The target is a bacterial DUF4325 domain-containing protein, or possibly one domain of it: MRIELKKFGNNLSSRPAGKEAYLSARAYILPKDKNEKVEIDFTGVDVLTPSWADEFLTPIKKEFGDNLVLLPSNNVTIKSTLEFLEEIK

The starting nanobody (VHH), numbered sequentially along its chain, is: EVQLVESGGGVVQPGGSLRLSCAASGFTFSKNRMSWVRQAPGKGPEWVSSIRHFGSSKLYADSVKGRFTISRDNSKNTLYLQMNSLRPEDTALYYCAKESGYLILMDYSSQGTLVTVSS

Predicted complex (target, then binder):
């Protein structure tokens, strides 16, 4: 399963929007089998903030563990956000 | 301080095989999920494969599944990628990467190892 984050918008900022996106993905997109691979595709996303990413990615990581793959990105704001989330773990 | 040194690349004909190695230092290799990432000329980075710290779970991109095998030797701090049935579209610079939380961490100061598949 590949989730294209651009489908939630190009500017992924705010905690409430991140939570809404997660609840939508859990209801309609994420596989029920937690052993299934889930890929996150950042292509087309201009802004990703730590608060949005924390509401969306953190619960998916909890559910899917090592089956979650964050696809690489050259976008500086995405790299910075992911590095920040890594530091607080 | 984290250092990842890739080797084993070269020029090979379509259908050929290569085995890549990645020597790791500066972190506890056996506690980290490891990945291979490749970058073809003029393209962005592409995730290839990941392996859990004890090797019990392996993941592959659909484009390489069935042809590539990721493995690791924790006693030697070494990650491997066995590449079989190579195709011209596998031509790329290959990097190994340490995963940390949400991020595949590449050593961007590394030169990688170049794989060229040409007819």
């Amino acid at each position: 399963m590949r989730i294209e984050l651009k489908k939630f918008g190009n500017n992924l900022s705010s905690r409430p929007a991140g939570k809404e996106a997660y609840l939508s993905a859990r209801a309609y997109i994420l596989p029920k089998d937690k052993n299934e691979k889930v890929e996150i595709d950042f292509t087309g996303v201009d802004v990703l903030t730590p608060s949005w990413a924390d509401e969306f990615l953190t619960p998916i990581k909890k559910e899917f563990g090592d089956n979650l793959v964050l696809l690489p990105s050259n976008n500086v704001t995405i790299k910075s956000t992911l590095e920040f989330l890594e530091e607080i773990k | 301080e984290v250092q990842l040194v890739e080797s084993g690349g070269g020029v090979v004909q379509p259908g050929g095989s290569l085995r890549l190695s990645c020597a790791a230092s500066g972190f506890t290799f056996s506690k980290n999920r490891m990945s291979w990432v490749r970058q073809a000329p003029g393209k962005g980075p592409e995730w290839v494969s990941s392996i859990r710290h004890f090797g019990s779970s392996k993941l592959y991109a659909d484009s390489v599944k069935g042809r590539f095998t990721i493995s690791r030797d924790n006693s030697k701090n070494t990650l491997y990628l066995q590449m079989n049935s190579l195709r011209p579209e596998d031509t790329a610079l290959y990097y190994c990467a340490k995963e940390s939380g949400y991020l595949i961490l590449m050593d961007y100061s590394s030169q990688g190892t170049l794989v060229t598949v040409s007819s």

Every structure and binding outcome here is a computed prediction, not a measurement.

## Variant 1

The starting nanobody has no reliable modelled pose, so its Leu103 and Ile104 have no assignable contacts. Would you keep the p.Leu103Phe/p.Ile104Phe variant or drop it?

Keep it; predicted binding improves greatly. Phe103 packs against the target's helical Leu57, Thr58, Lys61 and Leu85, along with Leu70 and Lys89, and its backbone hydrogen-bonds to Glu86. Phe104 rests on target Asp66. The ring at 103 probably fills a largely hydrophobic pocket better than leucine, though the two substitutions share the credit. This variant becomes the parent, the design on which further substitutions are made and judged.

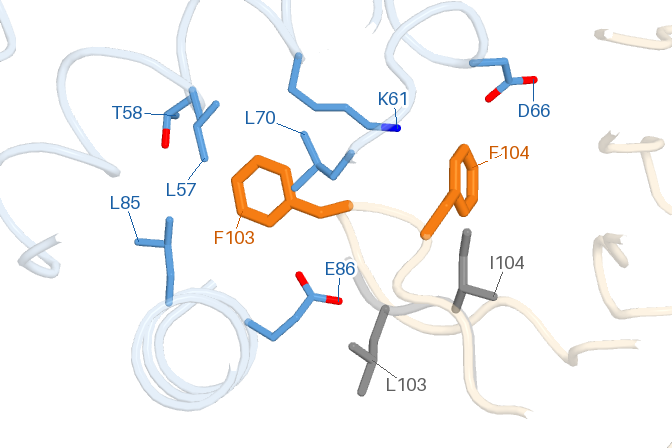
Close-up of p.Leu103Phe/p.Ile104Phe near target Leu57, Lys61, Asp66 and Leu85, with the old binder laid onto the new pose, old side chains gray, new ones orange and target residues blue. In every panel, a dashed line is a polar contact in that particular model; the text follows the consensus of the predictions, so the two can differ.

## Variant 2

In the parent, Gly101 grazes target Glu86 and Phe104 lies against target Asp66. For binding, is p.Gly101Ile/p.Phe104Thr one to keep or toss?

Toss it; predicted binding worsens sharply, and no dependable pose remains. Isoleucine may crowd or stiffen the binding loop where glycine allows a tight turn, while threonine offers Asp66 less surface than a ring does.

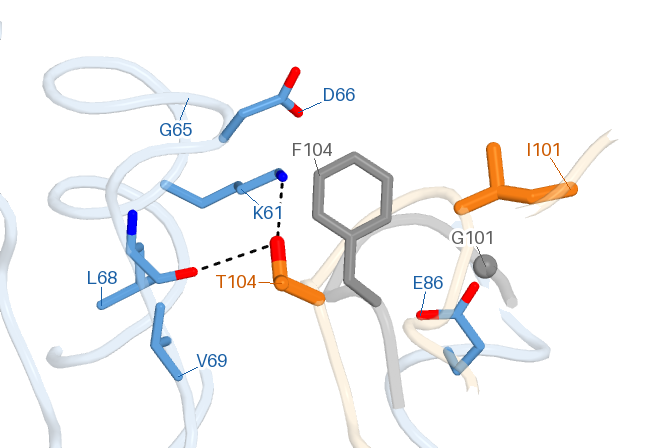
The p.Gly101Ile/p.Phe104Thr substitutions beside target Lys61, Asp66 and Glu86.

## Variant 3

Two binder arginines meet Asp66 in a target loop: Arg33 hydrogen-bonds to its backbone, and Arg52 forms a salt bridge with its side chain. True or false: p.Arg33Tyr/p.Arg52Leu would outperform the parent?

False; it is predicted to underperform badly, with no clear placement on the target. Removing both positive charges probably leaves the aspartate without suitable partners.

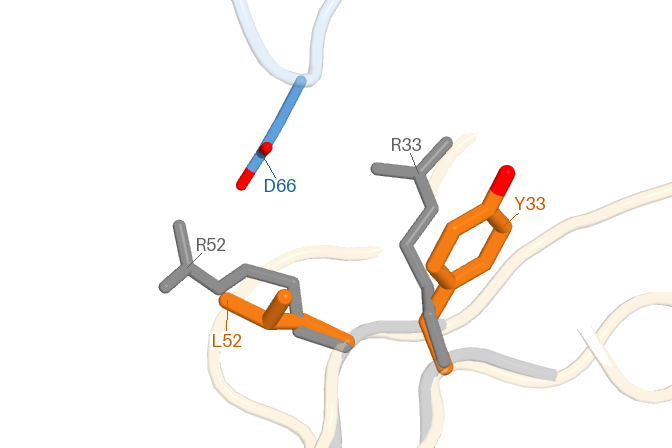
The p.Arg33Tyr/p.Arg52Leu variant laid onto the parent's pose, with target Asp66.

## Variant 4

Aromatic rings replace the same two arginines that hold target Asp66. Is complex formation favoured or disfavoured by p.Arg33Tyr/p.Arg52Phe?

It is strongly disfavoured in the prediction, and the binding geometry is uncertain. Alongside Tyr33, phenylalanine at 52 fails as leucine does, suggesting that bulk cannot stand in for the arginines' polar interactions.

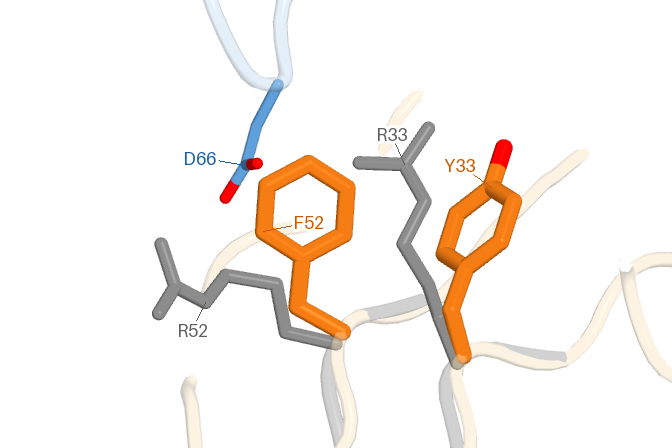
The p.Arg33Tyr/p.Arg52Phe variant overlaid on the parent's pose beside target Asp66.

## Variant 5

Binder Phe103 occupies the pocket around target Leu57, Leu70 and Leu85, while Phe104 touches target Asp66. Can you tell me if p.Phe103Glu/p.Phe104Arg compromises binding?

Yes, modelled binding is severely compromised, and no trustworthy pose emerges. Although the target has complementary charges nearby, burying glutamate among leucines probably costs more than any new ion pair could repay.

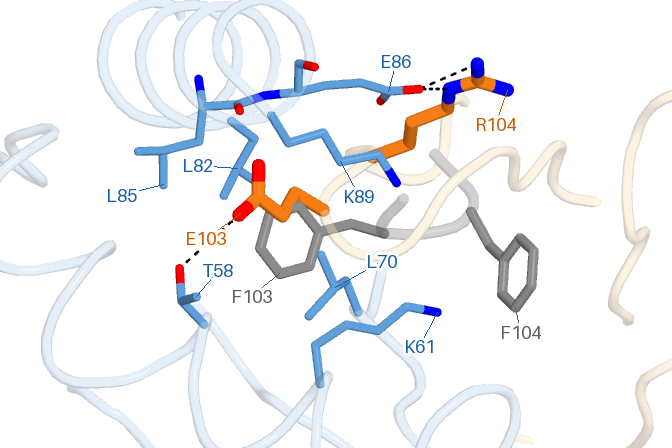
The p.Phe103Glu/p.Phe104Arg substitutions with target Lys61, Leu70, Leu85 and Glu86.

## Variant 6

The parent's Arg33 bonds to the backbone of target Asp66, and its Phe103 sits in the leucine-lined pocket. Does p.Arg33Lys/p.Phe103Met improve binding?

No, it makes predicted binding much worse and leaves the pose unresolved. Charge and hydrophobicity are both conserved, so shape may matter: lysine lacks arginine's broad hydrogen-bonding group, and methionine lacks a rigid ring. Either change could be responsible.

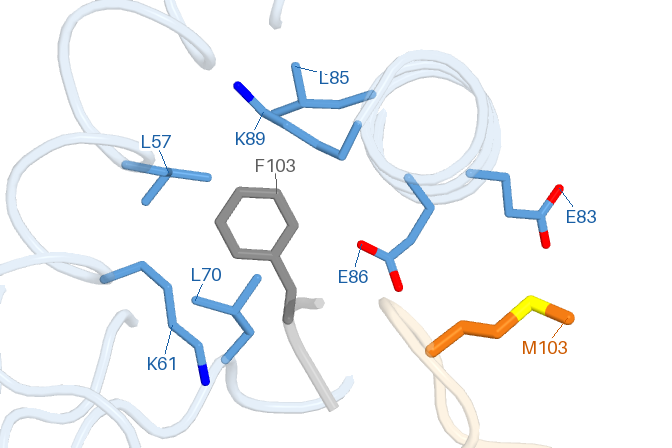
The p.Phe103Met substitution laid onto the parent's pose, among target Leu57, Lys61, Leu70 and Leu85.

## Variant 7

Tyrosine now replaces both Arg33, at the backbone of target Asp66, and Phe103, in the target pocket. Would you keep p.Arg33Tyr/p.Phe103Tyr or drop it?

Drop it; computed binding suffers heavily, with no convincing arrangement of the complex. A hydroxyl may be unwelcome in the pocket, but losing Arg33 could explain the result by itself.

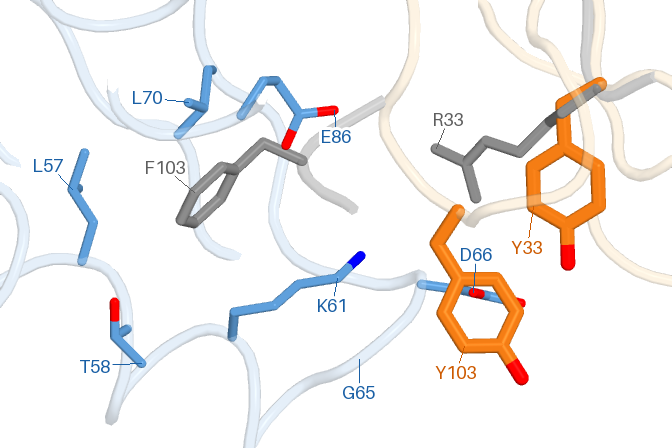
The p.Arg33Tyr/p.Phe103Tyr variant on the parent's pose, with target Leu57, Lys61, Asp66 and Leu70.

## Variant 8

Here only binder Arg33 changes, the hydrogen-bond donor to the backbone of target Asp66. Should you keep or toss p.Arg33Tyr?

Toss it; predicted binding falls steeply. Tyr33 only brushes Asp66, and the hydrogen bond is gone, which suggests that arginine's reach and bonding matter here. Because this substitution is so damaging alone, the earlier pairs containing it say little about their other member.

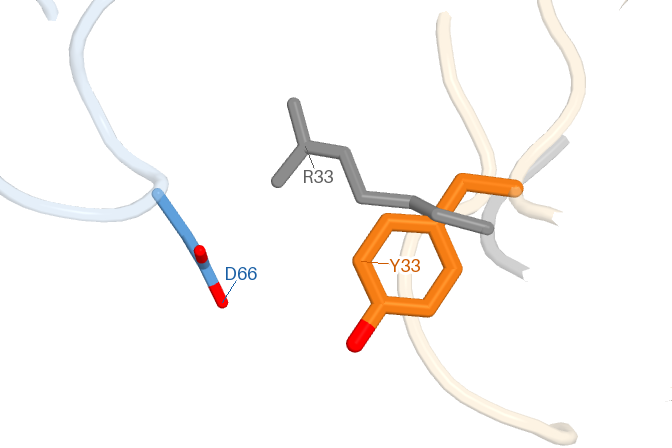
The p.Arg33Tyr substitution next to target Asp66.

## Variant 9

Binder Arg52 pairs with target Asp66, and Gly101 lightly touches target Glu86. True or false: p.Arg52Gln/p.Gly101Lys would bind better than the parent?

False; it is expected to bind far worse, and its contacts cannot be assigned. Neutral glutamine cannot preserve the salt bridge. Lysine might seem a good match for Glu86, but it may not fit where glycine sits.

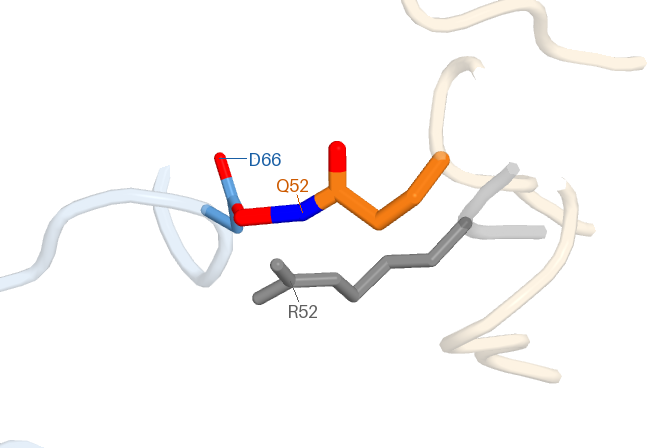
The p.Arg52Gln substitution next to target Asp66.

## Variant 10

Binder Phe103 contacts the target's pocket leucines as well as Thr58, Lys61 and Lys89. Is complex formation favoured or disfavoured by p.Phe103Asp?

It is heavily disfavoured in the model, which finds no settled pose. This single substitution points to the importance of position 103. Aspartate is probably too short to fill the pocket and too costly to strip of water, despite the nearby lysines.

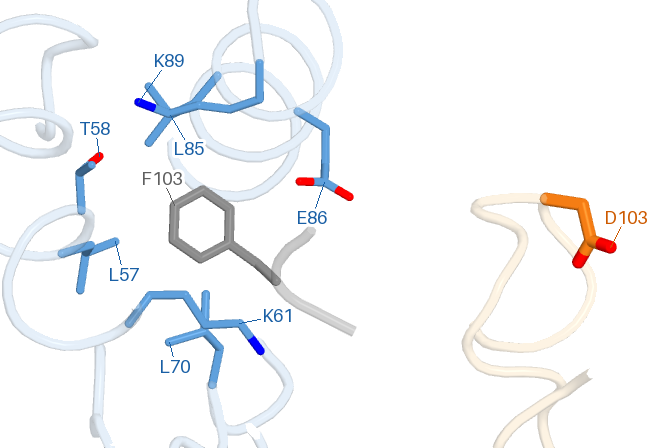
The p.Phe103Asp variant laid onto the parent's pose, with target Leu57, Lys61, Leu70, Leu85 and Lys89.

## Variant 11

Binder Ser57 makes no lasting target contact, while Phe104 leans on target Asp66. Can you tell me if p.Ser57Ile/p.Phe104Tyr compromises binding?

It doesn't; it strengthens predicted binding. Tyr104 retains the packing and adds a hydrogen bond to Asp66, which Ile57 just reaches. Elsewhere, binder Tyr108 gains a hydrogen bond to target Asn74. A ring that can also donate a hydrogen bond plausibly suits the aspartate, although neither substitution is tested alone. Both carry forward in the new parent.

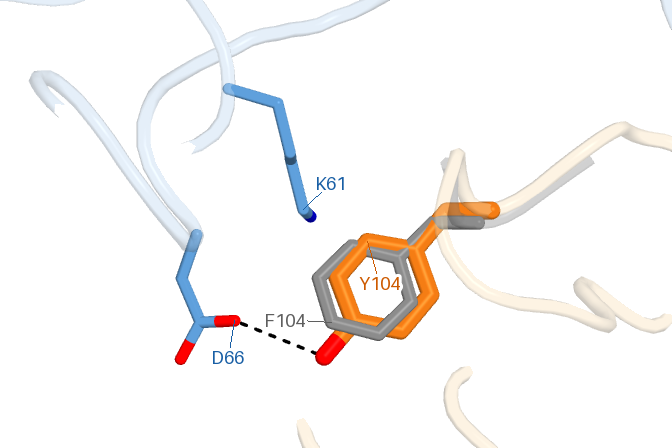
The p.Phe104Tyr substitution with target Lys61 and Asp66.

## Variant 12

Binder Tyr102 packs against target Lys61 and Lys89, and its backbone hydrogen-bonds to Lys61 and Glu86. Binder Leu105 covers Leu82, Glu83 and Glu86 on a target helix. Does p.Tyr102Glu/p.Leu105Asn improve binding?

No, modelled binding is far weaker, with no well-defined complex. These polar replacements probably give up the packing on either side of binder Phe103, and any attraction between glutamate and the lysines seems insufficient to compensate.

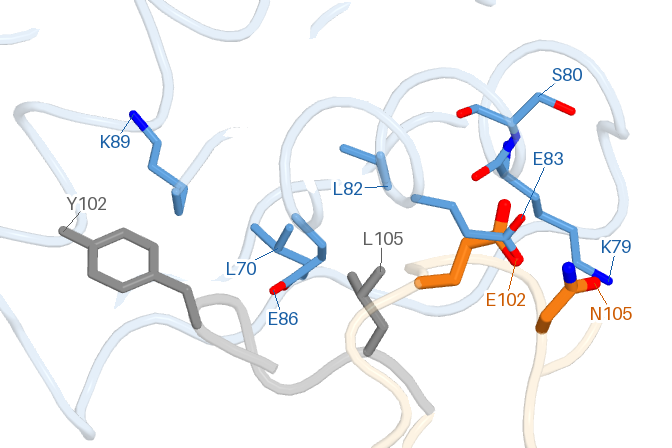
The p.Tyr102Glu/p.Leu105Asn variant on the parent's pose, near target Leu82, Glu83, Glu86 and Lys89.

## Variant 13

Binder Leu59 makes only glancing contact with target Asp66, Asn67 and Val69. Would you keep p.Leu59Asn or drop it?

Drop it; predicted binding suffers greatly. Asn59 lies against target Lys37, and the wider interface shifts. Binder Arg33 loses its bond to Asp66 and approaches the like-charged Lys37. Binder Pro45 and Trp47 lose their respective contacts with target Asn74 and Leu71, while binder Val37 and Met106 settle against target Pro72. Despite its light contacts, leucine may help seat the whole nanobody.

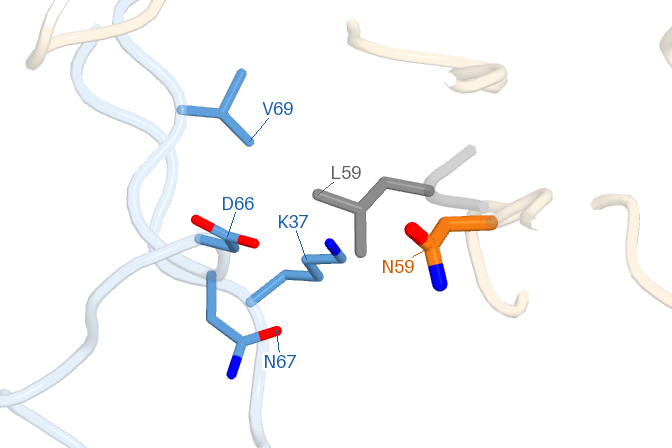
The p.Leu59Asn substitution among target Lys37, Asp66, Asn67 and Val69.

## Variant 14

The parent's Arg52 forms a salt bridge with target Asp66. For binding, is p.Arg52Lys one to keep or toss?

Either; predicted binding is about the same. Lys52 preserves the salt bridge and also packs against Asp66, suggesting that positive charge matters more here than the exact side chain. The parent retains arginine.

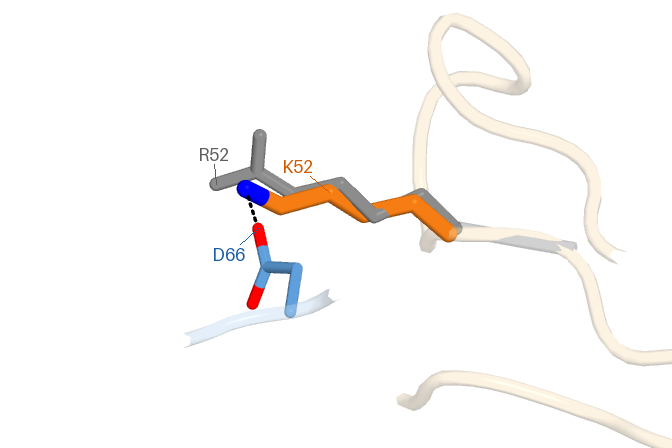
The p.Arg52Lys substitution beside target Asp66.

## Variant 15

Binder Phe103 fills the target pocket, and Leu105 rests on target Leu82, Glu83 and Glu86. True or false: p.Phe103His/p.Leu105Glu would outperform the parent?

False; its computed binding falls far short, without a credible pose. Histidine offers the pocket a smaller, more polar ring, and glutamate at 105 would face two target glutamates. Both poorer packing and repulsion may contribute.

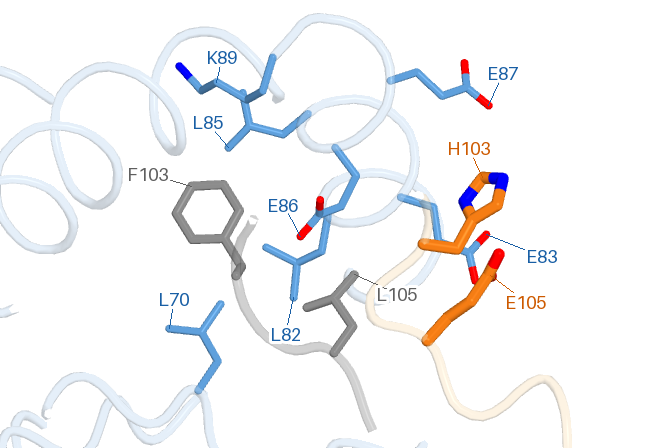
The p.Phe103His/p.Leu105Glu variant overlaid on the parent's pose, with target Leu82, Glu83, Leu85 and Glu86.

## Variant 16

Binder Gly101 skims target Glu86, and Met106 sits at the edge of target Val69, Leu70 and Pro72. Is complex formation favoured or disfavoured by p.Gly101Lys/p.Met106Trp?

It is predicted to be strongly disfavoured, and the nanobody cannot be placed reliably. Both substitutions add bulk, perhaps where there is no spare room. Replacing Gly101 again accompanies a large loss, though its own share is unknown.

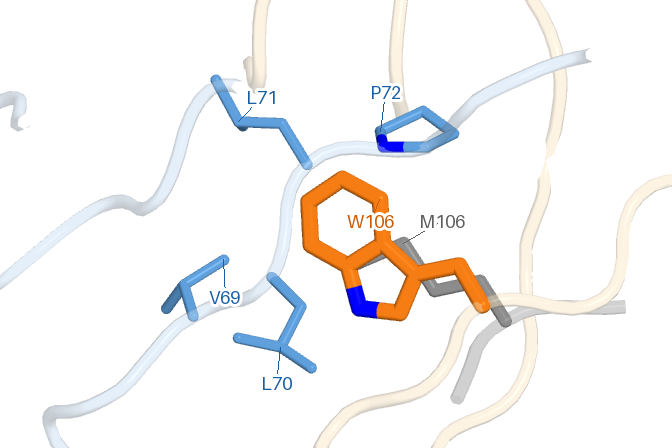
The p.Met106Trp substitution beside target Val69, Leu70, Leu71 and Pro72.

## Variant 17

Binder Tyr102 lies against target Lys61 and Lys89, while Met106 lightly contacts target Val69, Leu70 and Pro72. Can you tell me if p.Tyr102Arg/p.Met106Val compromises binding?

Yes, predicted binding is badly compromised, leaving no firm pose. Arginine would bring positive charge close to two lysines, and branched valine could alter the loop's shape. Their effects cannot be separated here.

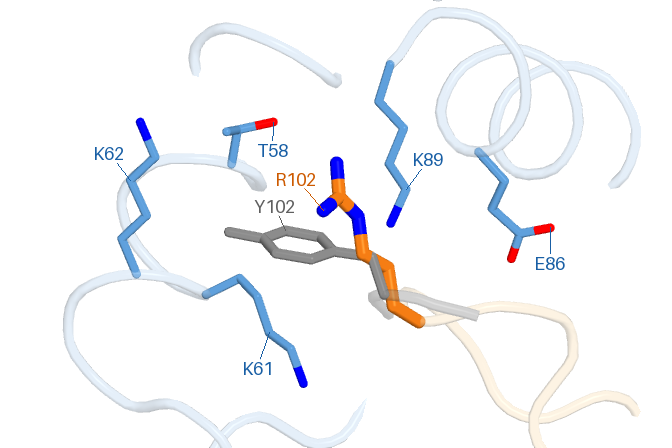
The p.Tyr102Arg substitution with target Lys61, Lys62, Glu86 and Lys89.

## Variant 18

Binder Phe54 has no persistent contact with the target. Does p.Phe54Asp improve binding?

Yes, predicted binding improves, and this variant becomes the parent. Asp54 makes no persistent contact either. Elsewhere, binder Arg33 gains a hydrogen bond to the backbone of target Leu68, and binder Arg52 and Leu59 pack against target Asp66 and Lys37, respectively. Binder Tyr108 loses its bond to target Asn74. The benefit appears indirect, since contacts at 54 do not explain it.

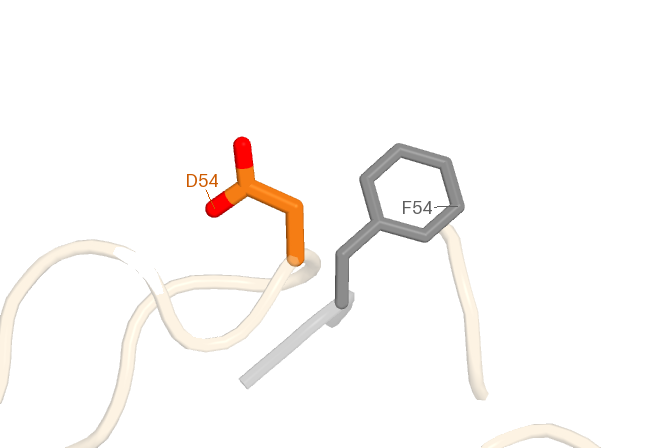
The p.Phe54Asp substitution, with no target residue close enough to be drawn.

## Variant 19

The parent's Phe103 occupies the pocket, with its backbone bonded to target Glu86, and its Tyr104 touches target Lys61 and hydrogen-bonds to Asp66. Would you keep p.Phe103Trp/p.Tyr104Gly or drop it?

Drop it; predicted binding suffers, though less than in the other losses. Trp103 still fits the pocket and hydrogen-bonds to the backbone of target Leu82, but the Glu86 bond disappears and Gly104 makes no stable contact. Binder Tyr102 gains packing against target Glu86, while binder Ile57 and Leu105 lose packing. The pocket seems able to accept a larger ring, so the cost may come from removing Tyr104 or displacing its neighbours.

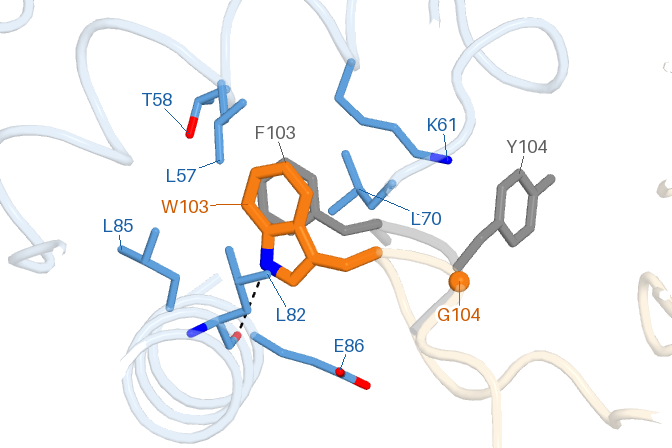
The p.Phe103Trp/p.Tyr104Gly substitutions with target Leu57, Lys61, Leu70, Leu82 and Leu85.

## The resulting design

Variant 18 is the best overall, with predicted binding far better than the start and a confidently modelled interface. It carries p.Phe54Asp/p.Ser57Ile/p.Leu103Phe/p.Ile104Tyr.

Its sequence is: EVQLVESGGGVVQPGGSLRLSCAASGFTFSKNRMSWVRQAPGKGPEWVSSIRHDGSIKLYADSVKGRFTISRDNSKNTLYLQMNSLRPEDTALYYCAKESGYFYLMDYSSQGTLVTVSS

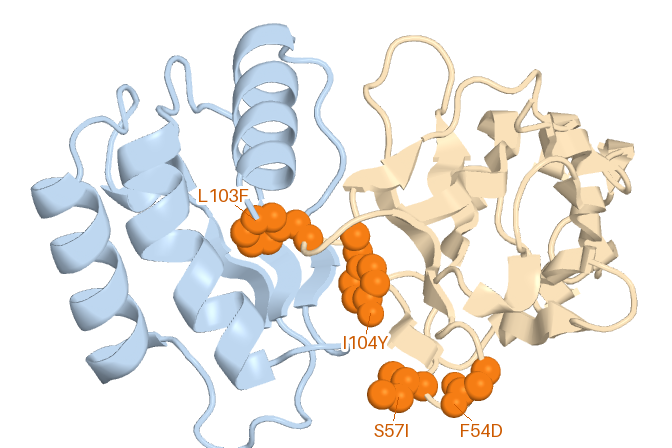
The whole final complex, with the target pale blue, the binder pale orange and side chains that differ from the start as orange spheres.

## What does this target want from a binder?

The predictions favour a hydrophobic aromatic ring at binder position 103, preferably phenylalanine, in the pocket lined by target Leu57, Leu70 and Leu85. Beside it, they favour Tyr102 against the target's lysines and a nonpolar Leu105 against the helix bearing Leu82.

Around target Asp66, they favour a polar cluster on the binder: arginine at 33 for backbone hydrogen bonds, arginine or lysine at 52 for the salt bridge, and tyrosine at 104, tested together with isoleucine at 57. Leucine at 59 and aspartate at 54 appear to help indirectly. Binder Pro45, Trp47 and Tyr108 extend the modelled interface over target Pro72, though no variant tests them.

The predictions argue against aspartate at 103, tyrosine at 33 and asparagine at 59. With less certainty, because the evidence comes from paired substitutions, they also discourage other polar residues at 103, charged or small polar residues at 102 and 105, removing the ring at 104, and replacing Gly101 or Met106.